Stepwise mutation of a minibinder against a PLP-dependent aminotransferase

The starting design was a 94-residue minibinder lying against helices and loops of an aminotransferase class I/II-fold pyridoxal phosphate-dependent enzyme from Alphaproteobacteria. All structures and binding outcomes here were predicted by computer, and none was measured.

Target sequence: PLIRAFEKIRNHFGMNRTAQVAALAALEDQQYLAQVVDQVRASRATIAGVAKDHGLTALPSATNFVTVDMGGTGDLARAMVAALARRGVFVRMPFVAPQDRCIRVSCGTDADMAVLAEHFGAALEDARGTAQG

Starting binder: GRYLEVTVVKLPGTDEKVALVEYFDENGEPYDDTLLIENPEDDAHLVAIALRIYVVDVDGDPDVDDEEIEEAARAILREARRVETSGTLVYDLN

In silico complex, binder last:
Amino acid sequence: PLIRAFEKIRNHFGMNRTAQVAALAALEDQQYLAQVVDQVRASRATIAGVAKDHGLTALPSATNFVTVDMGGTGDLARAMVAALARRGVFVRMPFVAPQDRCIRVSCGTDADMAVLAEHFGAALEDARGTAQG
Amino acid sequence: GRYLEVTVVKLPGTDEKVALVEYFDENGEPYDDTLLIENPEDDAHLVAIALRIYVVDVDGDPDVDDEEIEEAARAILREARRVETSGTLVYDLN
């Protein structure tokens, strides 16, 4: 098995193959990466806006996902994940308190975000009904 | 075992940096989405974020706390720095 992933990469590429590949990829990927970062920033803003529109708090994020505090217990977060999944929207939740009251929404395309925005309110109503019952 | 790769790239025309984290299984195959972190504070913070997502969100280990994650991140960086240079850090997660 792999001893160390860093050592594995060095052994496979020998001397400076990784640096060579990264330099070439950086030249070609930098403009694409900048576009991806712009999309991620817009997507984060959309997710935060959807949460705010429904009275929820999105935590600050510098990543390609946004953590949304559901404002209840882990039961509410689990119910929300299930309600979104029934509507074709797949999000995760952390397993460990206190974050287990949150859901983690990955940034995506404008189309992905439109689907989230379309279904968020109904999923939230279902989740609140399920968690209370 | 499983490992992650971290590549840090400077965005063109700015002083901003982006770290890309890829997760690999023991066969070298990707097994999760690429994590993107804008403007990481330092290498230890970057690795701690990546490990937290792996340990807490993906493996679902409820007993690992923030201090264990941060210490693991620093240990990884001590070993990864032996190879240096490309901005890529690689860590065995198992």

The binder's third strand paired with a target loop, through backbone hydrogen bonds from L36 to N64 and from E38 to A62. Binder V9, L11, P12 and L20 covered the target helix bearing Q30, L33 and V37, while acidic binder residues formed salt bridges with target R41, R44, R92 and R104. Each step mutated the parent sequence, meaning the best design up to that point. Mutated positions are always the binder's.

Step 1 combined L to K at position 11, L to P at 20 and E to Q at 84. Both leucines had touched target L33, and L11 also V37; E84 had no stable contact. Predicted binding was far weaker than for the parent sequence. No reliable complex emerged, perhaps because lysine put charge on a hydrophobic patch or proline disrupted the second strand.

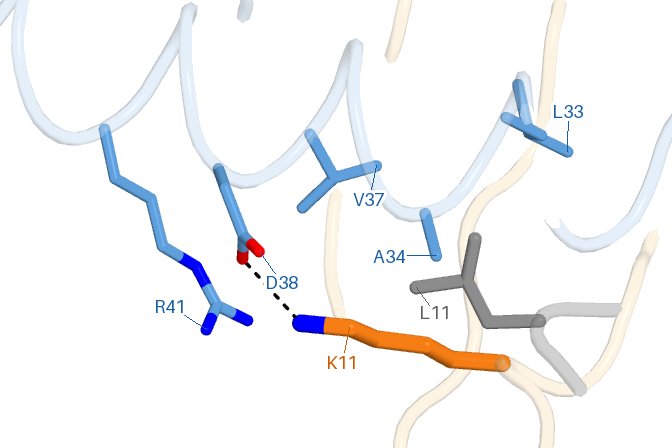
L to K at position 11 near target L33, V37 and R41, with the old side chain gray, the new one orange and target residues blue. Here and below, any dashes link polar atoms that lie close in one sampled model; the text counts only contacts that most of the models share.

Step 2 introduced E to I at position 26, E to Y at 38 and E to P at 79. Only E38 had engaged the target, at R41, R44 and A62. The model expected binding to fall sharply and could not place the binder reliably. A bulky ring at 38 or proline in the second helix may have been responsible.

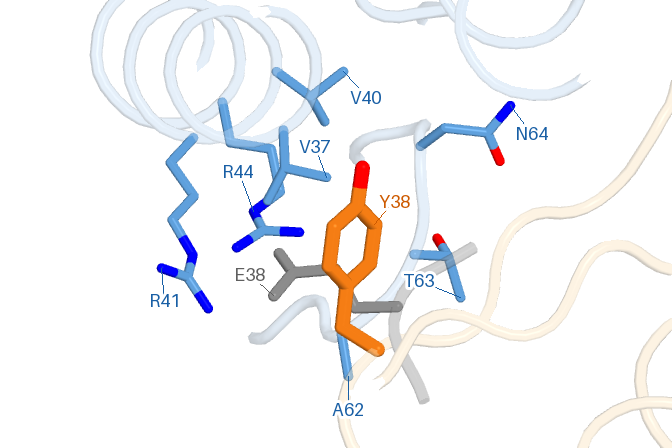
E to Y at position 38, with target R41, R44 and A62.

Step 3 made E to R at position 5, E to I at 16 and E to D at 38. E5 had no persistent partner, while loop residue E16 shared target R41 with E38. With these mutations, the binder was predicted to track the parent closely. In a different pose, R5 stayed free, I16 grazed target V37 and R41, and D38 kept both salt bridges and the backbone bond. The charge at 16 thus seemed dispensable.

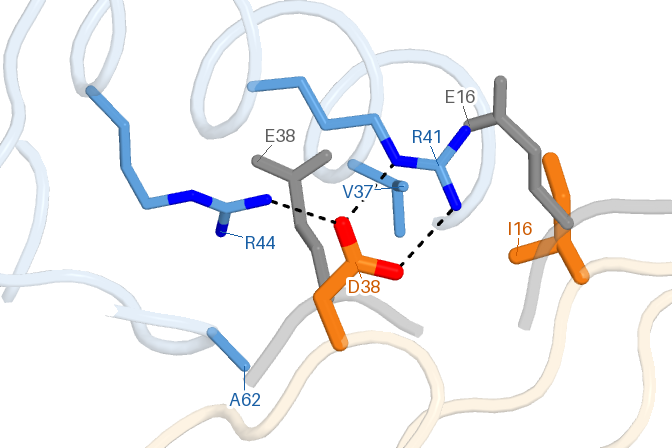
E to D at position 38 and E to I at 16 near target R41 and R44, with the old binder laid onto the new pose.

Step 4 changed L to Y at position 36, where leucine had packed against target N64. Compared with the parent, the variant showed a loss of predicted affinity. Tyrosine kept the backbone bonds and also reached target V37, V40 and T63, but the pose moved, suggesting that the ring was too large to fit comfortably.

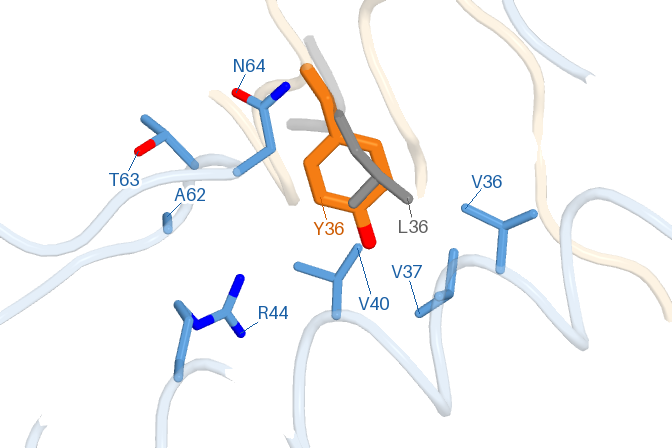
L to Y at position 36, with target V37, V40, T63 and N64.

Step 5 brought E to P at position 38, E to F at 79 and V to R at 90. Of these, only E38 had contacted the target. The variant roughly kept its predicted affinity. P38 lost both salt bridges and the backbone bond, touching only target V37. In the shifted pose, binder V18, L46 and A50 met target V37, A62 and T63, respectively, which may have compensated.

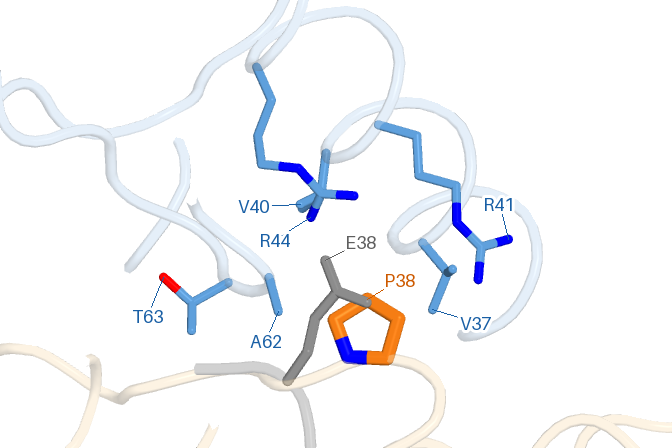
E to P at position 38, with target V37, R41, R44 and A62.

Step 6 combined L to Y at position 11, L to A at 36 and E to G at 79. The leucines had covered target L33, V37 and N64, and E79 had no regular partner. Computed binding was far below the parent's, with no dependable pose. Crowding at 11, lost packing at 36 or a helix loosened by glycine could each have contributed.

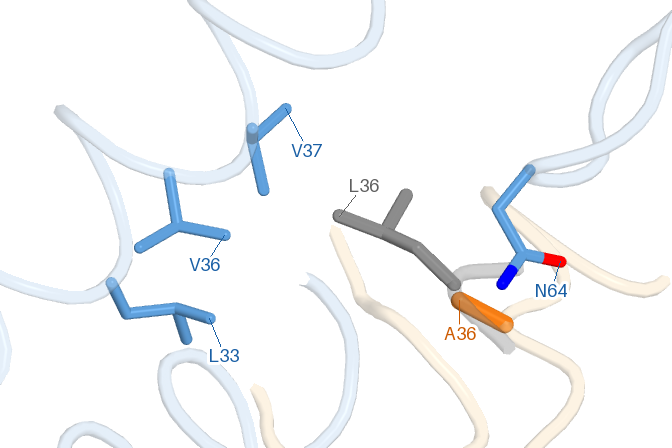
L to A at position 36, with target L33, V36, V37 and N64.

Step 7 made L to Q at position 35, L to F at 36 and E to L at 84. L35 had rested on target T63 and F65, next to L36 on N64, while E84 was free. The model expected a steep drop in binding and found no convincing complex. Altering two neighboring residues of the pairing strand was the likely cause.

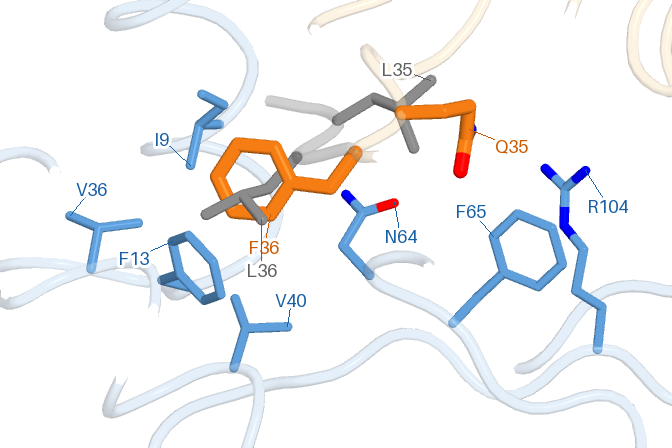
L to F at position 36 and L to Q at 35, near target N64 and F65.

Step 8 changed V to F at position 90, a fourth-strand site without lasting target contact. With phenylalanine, the binder was predicted to perform much like the parent. The pose shifted, but the ring found no steady partner.

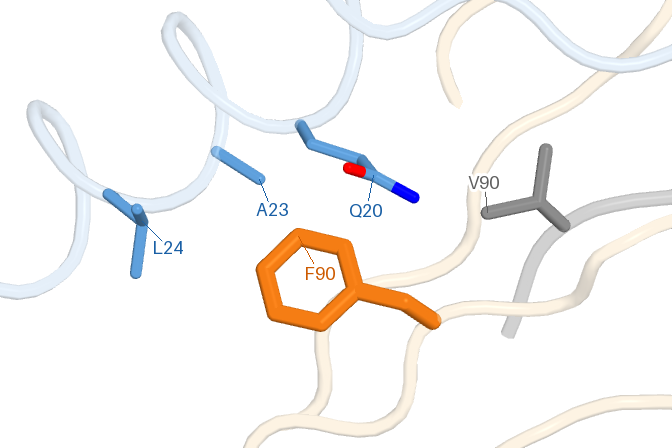
V to F at position 90 with target Q20, A23 and L24, the old binder laid onto the new pose.

Step 9 changed E to V at position 84, in a loop off the interface. The variant showed essentially no change in predicted affinity. Valine also stayed clear of the target, suggesting that losing this glutamate did not explain steps 1 and 7.

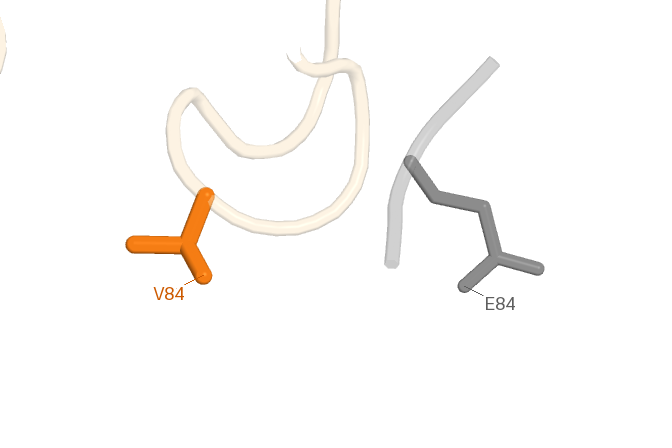
E to V at position 84, with the old binder laid onto the new pose and no target residue close enough to draw.

Step 10 changed P to E at position 12, a loop residue lying against target Q30. The variant retained about the same computed affinity. E12 still packed there, and both it and binder K10 gained backbone hydrogen bonds to Q30, but binder L11 left target V37. These changes may have canceled out.

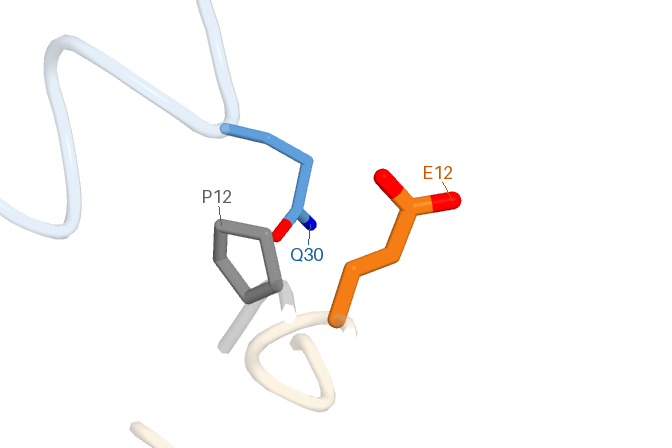
P to E at position 12 beside target Q30, with the old binder laid onto the new pose.

Step 11 changed V to L at position 9, where the first strand met target Q30 and L33. Predicted binding seemed level with the parent's. Leucine kept L33 and traded Q30 for A26, apparently an even exchange.

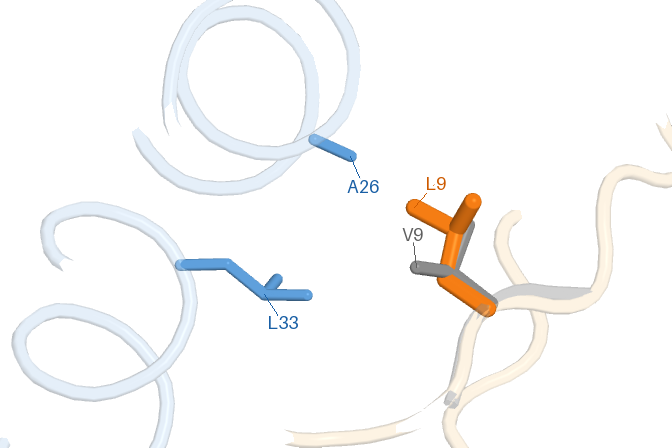
V to L at position 9 with target A26 and L33, the old binder laid onto the new pose.

Step 12 introduced E to L at position 16, L to E at 36 and D to E at 92. E16 had paired with target R41 and L36 with N64; D92 had no stable contact. The model expected binding to fall greatly, and placement was uncertain. Since step 3 had tolerated a similar change at 16, burying a charge at 36 was the likelier cause.

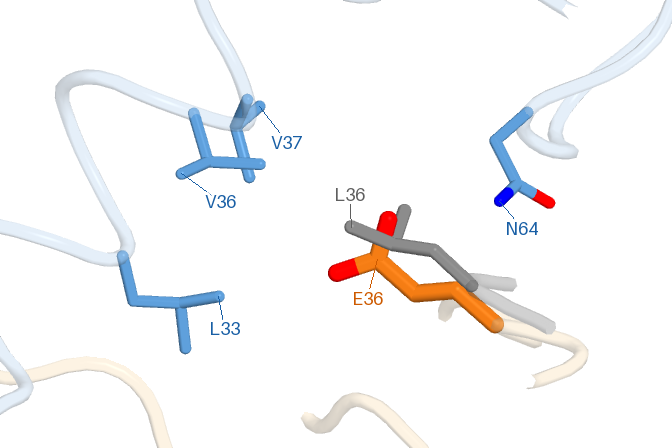
L to E at position 36 near target V37 and N64, with the variant laid onto the earlier design's pose.

Step 13 placed glutamate at three sites: P to E at position 30, D to E at 33 and I to E at 53. The first two were loop residues without steady contacts, and I53, in the first helix, had touched target F65. With these mutations, the binder was predicted to outbind the parent, and it became the new parent sequence. E30 formed a salt bridge with target K8, E33 reached F65, and E53 kept F65 while pairing with R104. At target R92, a hydrogen bond from binder Y31 replaced the D32 salt bridge. Better charge matching probably helped, although no single mutation could be credited.

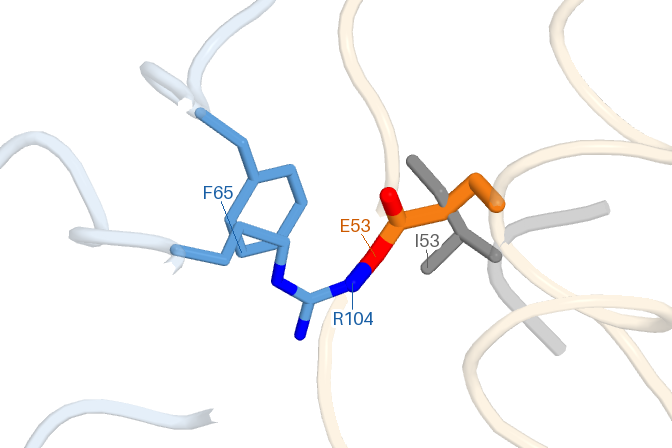
I to E at position 53, with target F65 and R104.

Step 14 made E to R at position 38, R to I at 82 and V to N at 83. Only E38 had been at the interface, against target V37, R41, R44 and A62. Relative to the new parent, the variant showed a large loss of predicted affinity. It had no reliable pose, plausibly because R38 was repelled by the two target arginines.

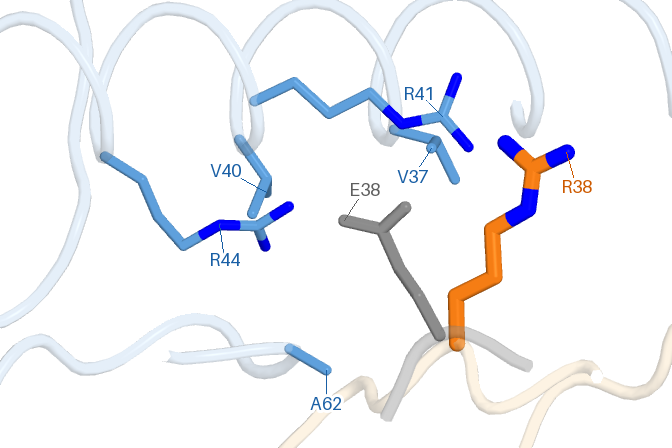
E to R at position 38 near target R41 and R44, with the variant laid onto the earlier design's pose.

Step 15 changed Y to W at position 54, a first-helix residue with no consistent target contact. The variant gained predicted affinity and was carried forward. The larger ring reached target F65, and this aromatic packing likely drove the gain. As the pose adjusted, binder T7, E22 and V56 engaged target L2, R4 and F95, respectively, while E53 lost its F65 contact and R104 salt bridge.

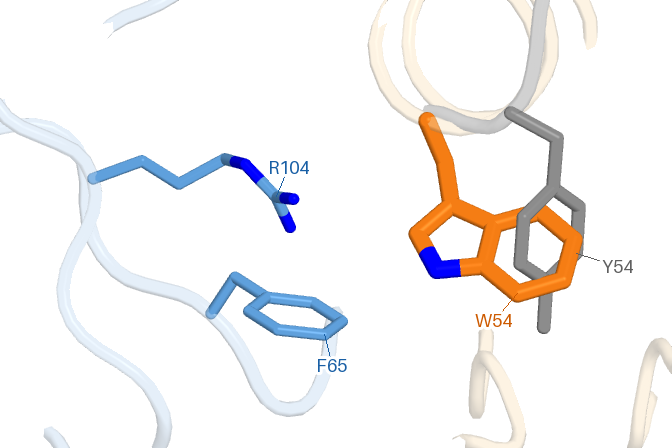
Y to W at position 54, with target F65 and R104.

Step 16 changed L to N at position 36, where leucine still lay against target N64. Modelled binding was far weaker than for the parent. Asparagine preserved the N64 contacts, but binder E5, T7 and L20 lost their hold on target R4, L2 and A5. Leucine's hydrophobic side chain may therefore have helped seat the whole binder.

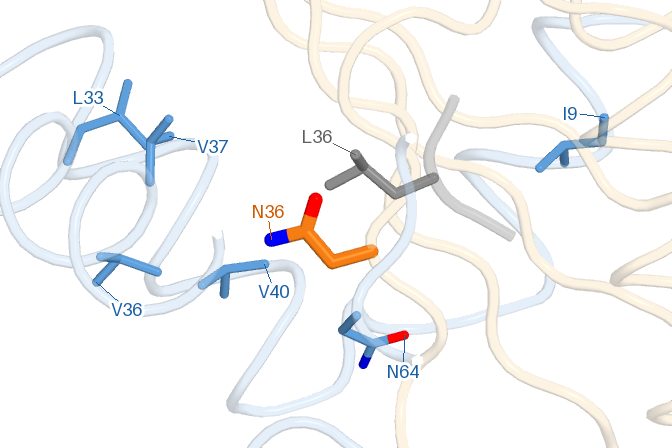
L to N at position 36, with target L33, V37 and N64.

The best design overall came from step 15 and carried E30, E33, E53 and W54. It had a confidently modelled interface and was predicted to bind far better than the starting design.

Final binder: GRYLEVTVVKLPGTDEKVALVEYFDENGEEYDETLLIENPEDDAHLVAIALREWVVDVDGDPDVDDEEIEEAARAILREARRVETSGTLVYDLN

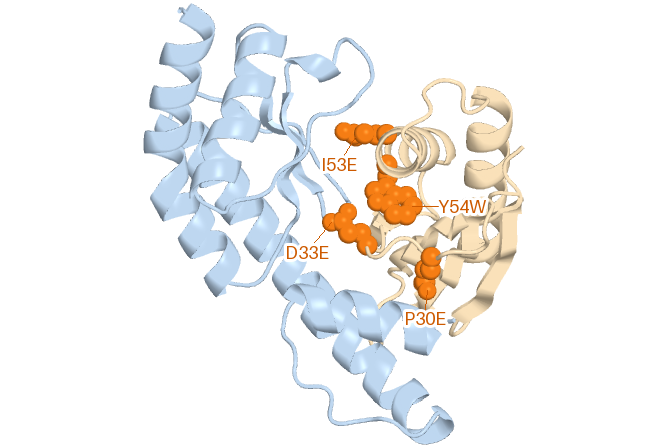
The final complex, with the target pale blue, the binder pale orange and side chains that differ from the start as orange spheres.

For this target, the predictions favored a binder strand paired with the A62 to N64 loop, with leucine at binder position 36. Every variant replacing that leucine fared worse, including the single changes to tyrosine and asparagine. They also favored nonpolar binder residues at 9, 11 and 20 over target L33 and its neighbors, and L35 and a large aromatic at 54 against target F65, although 11, 20 and 35 were never mutated alone. Acidic binder residues at 5, 22, 30, 33, 38 and 57 complemented the target's arginines and K8, but individual salt bridges could be spared. Position 38 accepted aspartate or proline in combination with other mutations, whereas variants with tyrosine or arginine there lost their pose. The changes to avoid, on these predictions, were bulk or polarity at 36 and bulk or positive charge facing target R41 and R44.